Reading an antibody interface with a Rieske domain, mutant by mutant

The target, a Rieske domain-containing protein from Mycoplasmatota: MRYLVCSMNVLLERQKIKFQAGTRAILVAVADGKPFAIADKCPHMGFPLSGGKYESGVIRCKEHGLEVDVRTGNVVDSPKVAFLKIAPTDRNVRSYPAVVENGSVYIEV

The starting antibody Fv: VH: EVQLVESGGGLVQPKGSLKLSCAASGFTFSDSFMNWVRQAPGKGLEWVARILRKSNNYVTYYADSVKDRFTISRDDSQSMLYLQMNNLKTEDTAMYYCVRGGSGYWGQGTSVTVSS VL: DIQMTQSPASLSASVGETVTITCRASGNVVIFLAWFQQKQGKSPQLLVYNANNLEDGVPSRFSGSGSGTQYSLKINSLQPEDFGSYYCQHYFDVPLTFGGGTKLEIK

Predicted structure:
């Protein structure tokens, strides 16, 4: 199902937006001038990623500092991955297609 | 603690020019998109212009009513927003507000009157 | 460009009444809509952002609702300080446009 999330103007200003797509919470963020969308759920304990610090395509979970690259959904390798015992199957947060059409950002969920 | 203080308004004749200033404090000015919004006497609110931040190459946007006559600019080192208004018309008569971001915080305004 | 149609243009009400002001957008603004109060001689003050979030310090008798193209501001149990003008504004994209305003007067 395709959703209108925001304009590119809004996304550039906010850098990241939490979007509710039905029952799914989605983090939509800008990196490298393009929109990316991932599940708004930290792989550690399931807390929303959207409340964390976002810089240069990387979202840091507020609770324990686990980092996720929004471009790929991959957990960024760090000592925290081992310390928090993040299983290999939990080292990718689901990604969703995101596109810009006529200045508007859409995601496919 | 957020403050936006506009200045530079006044009385000007048609086809004249005027430059408005907005001094910002209480937030990281360089991280914000900035806007001018105006209100003609007894009328509603009209967005005039927007300027993005440095990481977005300071891209500017203008309302059709002012395009090619007005220029929005900023000086991040001094936390200043500007509006250069050229070829003024009587319909530009308004209170001009400096506005942070989408709609977050507004200054007190500066009055511009364009009259013969 | 998205235009906002705000109604009513004026409204008379007594202290203690409940009133509703509406805005219709000519295109989908998702939730990127704000409500402002403007008292005579003052700059607009933000009441509600993202359609239904109250700005800090705004009394709970104010509430916003809506999504897409239809939005409302509700003021429960009007107080003397609530009289003035109200505006909706979308900030989905440039140009940022405002409703025509609602003047709320004491009856």

The site comprises the target's helical Asn9, Val10, Leu12, Glu13 and Arg14, its strand residues Leu4 through Ser7, Ile17 and Ser104, and loop residues Gln15 and Gly103. Antibody residues are labelled heavy-chain or light-chain and numbered sequentially along each chain; the residues they contact are the target's. All structures and outcomes here come from computation, not experiment. Each mutant is built on, and compared with, the best design so far, called the working design.

Q: Heavy-chain Asn56 grazes Leu12, light-chain Tyr91 grazes Val10 and Arg14, and light-chain Asp93 rests on Ser7. Is predicted binding gained or reduced with heavy-chain Asn56Asp + light-chain Tyr91Glu + light-chain Asp93Asn?

A: Gained, and this becomes the working design. Heavy-chain Asp56 settles against Leu12, light-chain Glu91 forms a salt bridge with Arg14, and light-chain Asn93 drifts from Ser7. The charge pairing plausibly helps, but the three effects are entangled.

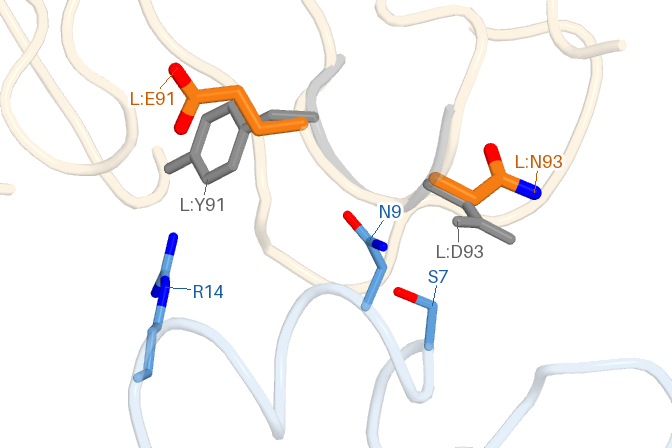
Light-chain Tyr91Glu + Asp93Asn near target Ser7, Asn9 and Arg14, with old side chains gray, new ones orange and target residues blue. In every panel, a dashed line is a polar contact in that particular model; some don't hold up in repeat predictions, and the text doesn't count them.

Q: Heavy-chain Phe33 covers Asn9, Leu12 and Glu13, heavy-chain Asp56 meets Leu12, and light-chain Phe32 lies against Cys6, Val10, Arg14 and Ile17. What is expected of heavy-chain Phe33Trp + heavy-chain Asp56Ser + light-chain Phe32His?

A: Predicted binding is much impaired, and no reliable complex emerges. Altering both phenyl rings may spoil their fit, though no single substitution can be blamed.

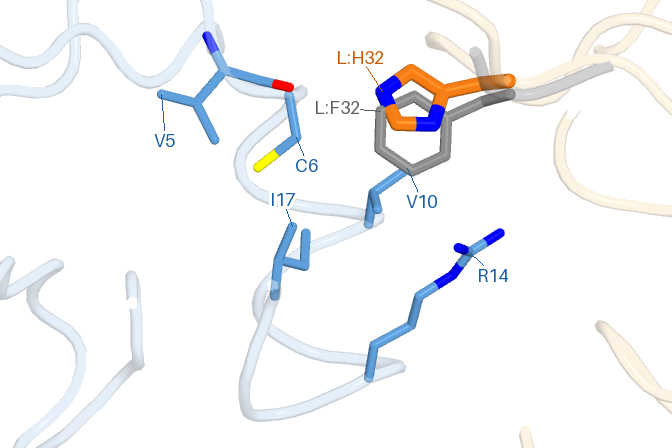
Light-chain Phe32His, laid onto the earlier pose, near target Cys6, Val10, Arg14 and Ile17.

Q: Light-chain Phe92 touches Leu4, Cys6 and Ser7, and its backbone hydrogen-bonds to Ser7. Could light-chain Phe92Tyr boost predicted binding?

A: No, it is predicted to reduce binding. The tyrosine keeps Cys6 and Ser7 and hydrogen-bonds to Ser104, but loses Leu4. Light-chain Asn28 also leaves Leu4, and heavy-chain Tyr61 loses its hydrogen bond to Asn9. Accommodating the hydroxyl seems to cost more than it earns.

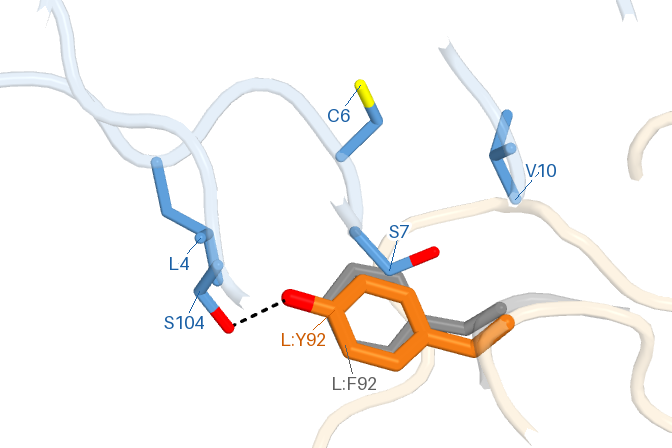
Light-chain Phe92Tyr near target Leu4, Cys6, Ser7 and Ser104.

Q: Heavy-chain Phe33 sits on the target's helix, heavy-chain Leu52 brushes Asn9, and light-chain Glu91 pairs with Arg14. Does heavy-chain Phe33Tyr + heavy-chain Leu52Ile + light-chain Glu91Leu tighten or loosen the modelled complex?

A: It loosens it greatly, leaving the placement uncertain. Leucine cannot form the salt bridge, but either heavy-chain substitution could also contribute.

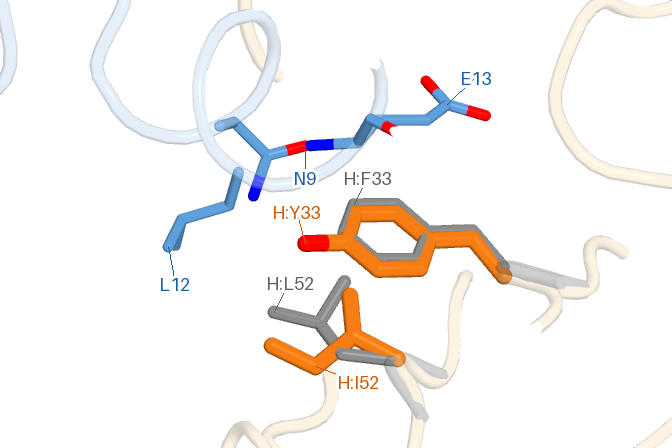
Heavy-chain Phe33Tyr + Leu52Ile, laid onto the earlier pose, near target Asn9, Leu12 and Glu13.

Q: Alongside heavy-chain Phe33 on the helix, heavy-chain Arg53 hydrogen-bonds to the Leu12 backbone. Is heavy-chain Phe33Ile + Arg53Ile expected to harm binding?

A: Yes, it is predicted to be very harmful, with no dependable binding arrangement. Isoleucine offers neither a flat ring nor a side-chain hydrogen-bond donor, so both losses may matter.

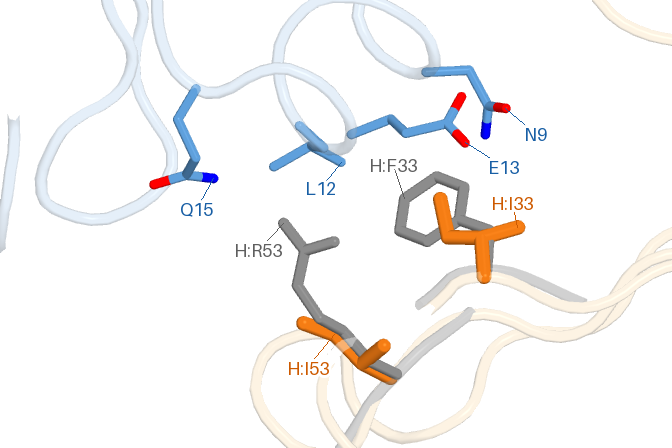
Heavy-chain Phe33Ile + Arg53Ile, laid onto the earlier pose, near target Asn9, Leu12, Glu13 and Gln15.

Q: Heavy-chain Leu52 only skims Asn9. Is the heavy-chain Leu52Ala mutant predicted to hold the target as well as before?

A: No, far less well, and it cannot be placed with confidence. So faint a contact does not explain this; perhaps the leucine braces its own loop, CDR-H2.

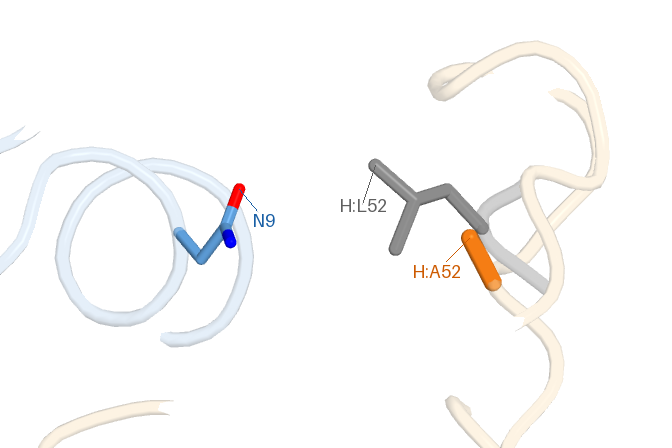
Heavy-chain Leu52Ala near target Asn9.

Q: Heavy-chain Arg53 bonds to the Leu12 backbone, light-chain Asn28 touches Leu4, and light-chain Glu91 pairs with Arg14. Is predicted binding gained or reduced with heavy-chain Arg53Lys + light-chain Asn28Thr + light-chain Glu91Tyr?

A: Sharply reduced, without a trustworthy complex. Restoring tyrosine forfeits the charge pair, and lysine may not reproduce arginine's bonding geometry, but the causes cannot be separated.

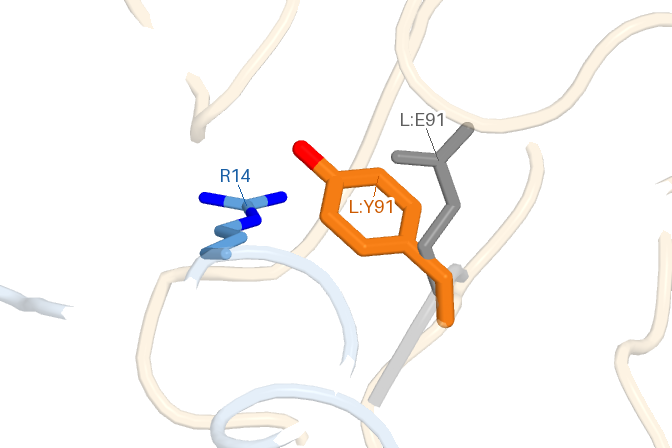
Light-chain Glu91Tyr, laid onto the earlier pose, near target Arg14.

Q: Heavy-chain Arg50 hydrogen-bonds to Asn9 and forms a salt bridge with Glu13, which heavy-chain Gly101 just reaches. Light-chain Phe32 spans Cys6, Val10, Arg14 and Ile17. What is expected of heavy-chain Arg50Tyr + heavy-chain Gly101Leu + light-chain Phe32Gly?

A: Computed binding is severely impaired, and the docking is uncertain. The mutant removes a charge, adds bulk and deletes a ring, any of which might be responsible.

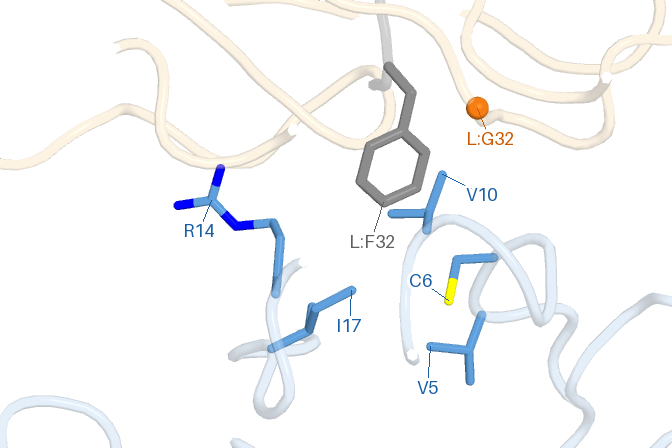
Light-chain Phe32Gly near target Cys6, Val10, Arg14 and Ile17.

Q: Heavy-chain Phe33 contacts Asn9, Leu12 and Glu13. Could heavy-chain Phe33Ile alone boost predicted binding?

A: No, it is expected to reduce binding greatly. Isoleucine reaches only Glu13, and heavy-chain Arg50 loses its hydrogen bond to Asn9. Hydrophobicity alone appears insufficient without the ring's broad face, and this substitution could account for the earlier double mutant's loss.

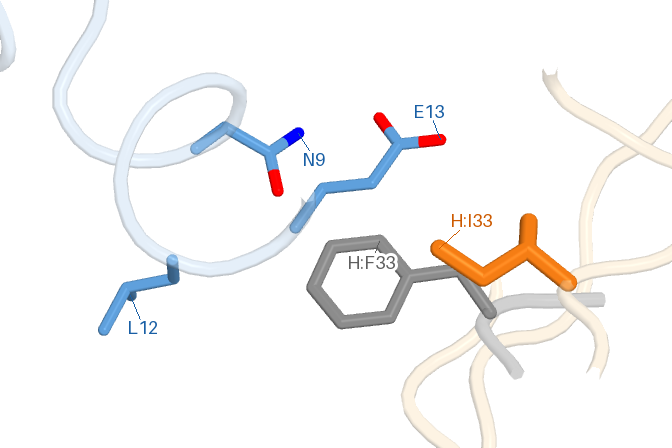
Heavy-chain Phe33Ile near target Asn9, Leu12 and Glu13.

Q: Light-chain Asn93 hardly reaches Ser7. Does light-chain Asn93Asp tighten or loosen the modelled complex?

A: It tightens it, giving a new working design. The restored aspartate rests on Ser7 again, perhaps because a carboxylate suits this polar spot. The first mutant's gain therefore probably came from one or both of its other substitutions.

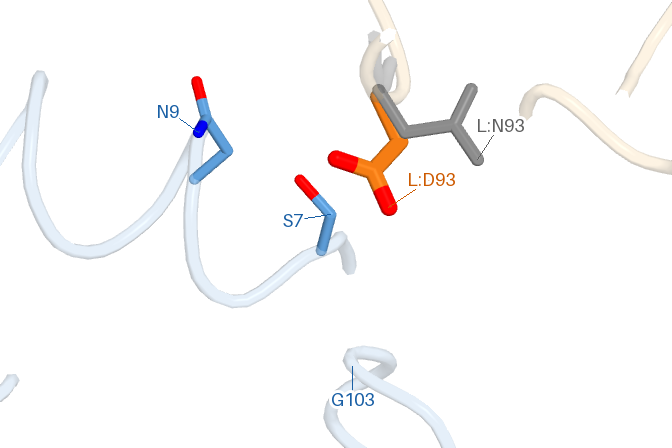
Light-chain Asn93Asp near target Ser7, Asn9 and Gly103.

Q: Heavy-chain Arg53 bonds to the Leu12 backbone, and light-chain Phe32 lies against Cys6, Val10 and Arg14. Is heavy-chain Arg53Tyr + light-chain Phe32His expected to harm binding?

A: Yes, it is predicted to be very harmful, and no convincing complex forms. Histidine is smaller and more polar than phenylalanine, while tyrosine lacks arginine's flexible reach; either could be the cause.

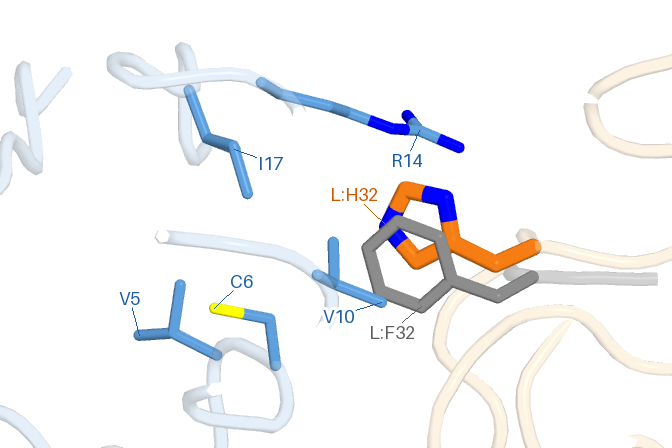
Light-chain Phe32His, laid onto the earlier pose, near target Cys6, Val10 and Arg14.

Q: Light-chain Phe32 touches Cys6, Val10 and Arg14, and light-chain Asn50 hydrogen-bonds to Arg14. Is the light-chain Phe32Tyr + Asn50Asp mutant predicted to hold the target as well as before?

A: Yes, and even better, so it becomes the working design. The tyrosine keeps the ring's contacts and adds a hydrogen bond to the Val5 backbone, while the aspartate forms a salt bridge with Arg14. Both plausibly help, though neither is tested alone.

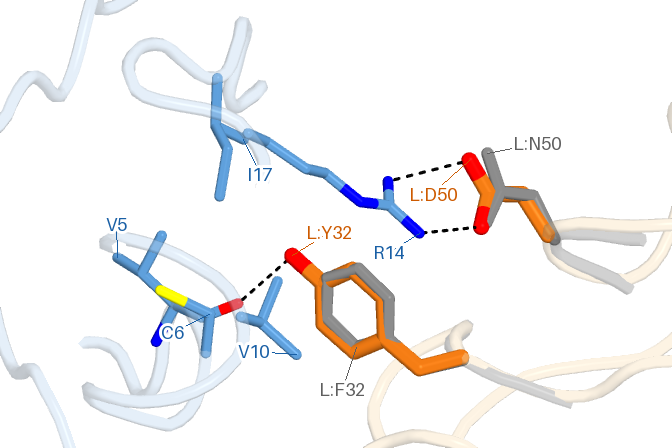
Light-chain Phe32Tyr + Asn50Asp near target Val5, Cys6, Val10 and Arg14.

Q: Light-chain Val30 leans on Leu4. Is predicted binding gained or reduced with light-chain Val30Leu?

A: Reduced. The leucine reaches both Leu4 and Val5, but light-chain Asn28 loses Leu4. The longer side chain may crowd its neighbour away.

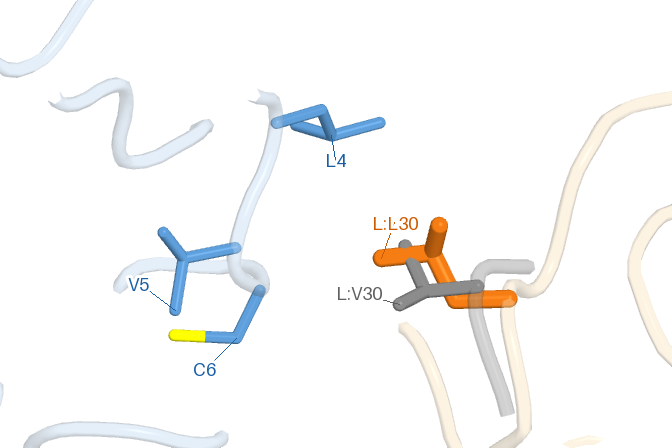
Light-chain Val30Leu near target Leu4, Val5 and Cys6.

Q: Light-chain Asp50 pairs with Arg14. What is expected of light-chain Asp50Leu?

A: Predicted binding is much impaired, with no credible placement. Unlike asparagine or aspartate, leucine gives the arginine's charged tip no polar partner, which probably explains the loss.

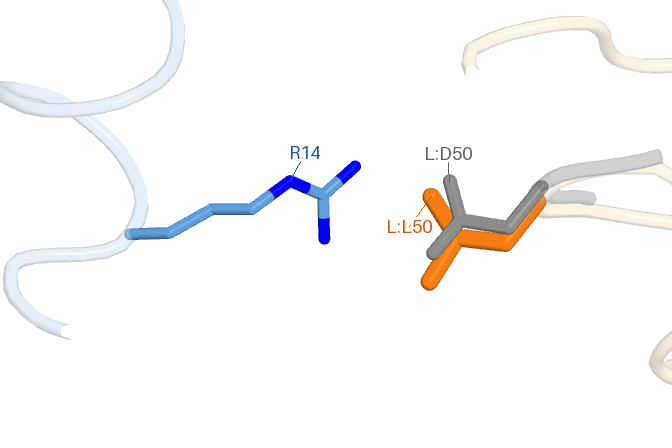
Light-chain Asp50Leu near target Arg14.

Q: Light-chain Asp93 rests on Ser7. Could light-chain Asp93Leu boost predicted binding?

A: No, it is predicted to reduce binding greatly. Leucine still touches Ser7, but heavy-chain Arg53 loses a hydrogen bond to the Glu13 backbone, heavy-chain Asp56 leaves Leu12, and heavy-chain Tyr61 releases Asn9. A greasy group here may shift the whole antibody.

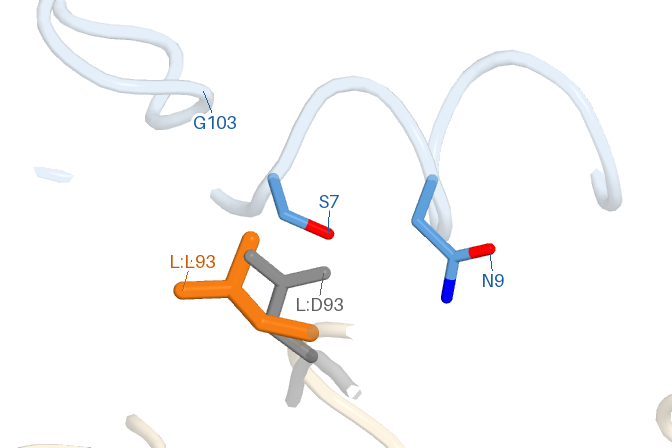
Light-chain Asp93Leu near target Ser7, Asn9 and Gly103.

Q: Heavy-chain Arg53 bonds to the Leu12 and Glu13 backbones, while light-chain Phe92 covers Leu4, Cys6 and Ser7. Does heavy-chain Arg53Lys + light-chain Phe92Lys tighten or loosen the modelled complex?

A: It loosens it drastically, leaving the arrangement in doubt. A charge on a largely nonpolar patch is probably costly, though losing the arginine may matter too.

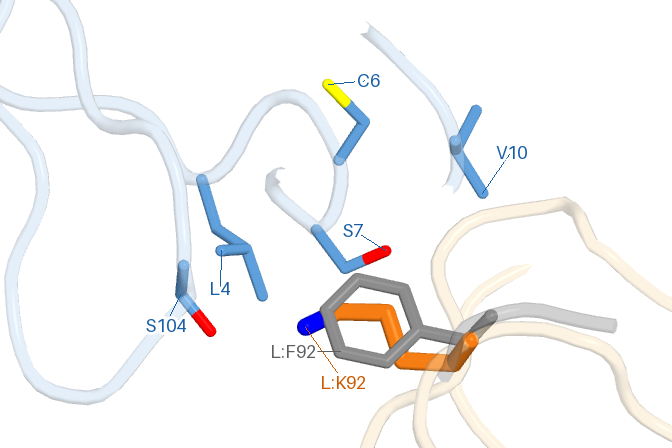
Light-chain Phe92Lys, laid onto the earlier pose, near target Leu4, Cys6 and Ser7.

The best design overall carries heavy-chain Asn56Asp and light-chain Phe32Tyr + Asn50Asp + Tyr91Glu. It is predicted to bind far better than the start, with a confidently modelled interface.

Its sequence: VH: EVQLVESGGGLVQPKGSLKLSCAASGFTFSDSFMNWVRQAPGKGLEWVARILRKSDNYVTYYADSVKDRFTISRDDSQSMLYLQMNNLKTEDTAMYYCVRGGSGYWGQGTSVTVSS VL: DIQMTQSPASLSASVGETVTITCRASGNVVIYLAWFQQKQGKSPQLLVYDANNLEDGVPSRFSGSGSGTQYSLKINSLQPEDFGSYYCQHEFDVPLTFGGGTKLEIK

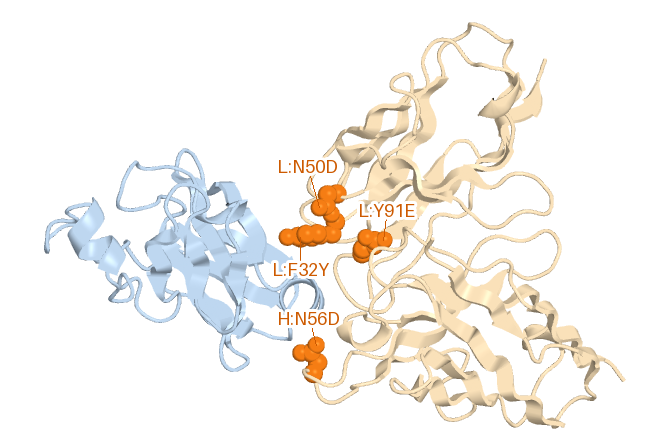
The final complex, with the target pale blue, the antibody pale orange and side chains that differ from the start as orange spheres.

On the target's helix, the predictions favor heavy-chain Phe33 and Asp56 against Leu12, and a network around Asn9 and Glu13 from heavy-chain Arg50, Arg53, Tyr61 and the Gly102 backbone. The arginines are only ever replaced alongside other residues, so their individual worth is uncertain. For the target's Arg14, the predictions favor an acidic partner in light-chain Asp50. Light-chain Glu91 also stays, although its salt bridge is not among the final contacts.

Along the target's strand, they favor light-chain Tyr32 with its bond to the Val5 backbone, a plain phenyl ring at light-chain Phe92, compact light-chain Val30 beside Leu4, and light-chain Asp93 beside Ser7. They argue against replacing the light-chain aspartates with greasy residues, shrinking heavy-chain Phe33 or Leu52, and adding bulk whose new contact displaces existing ones.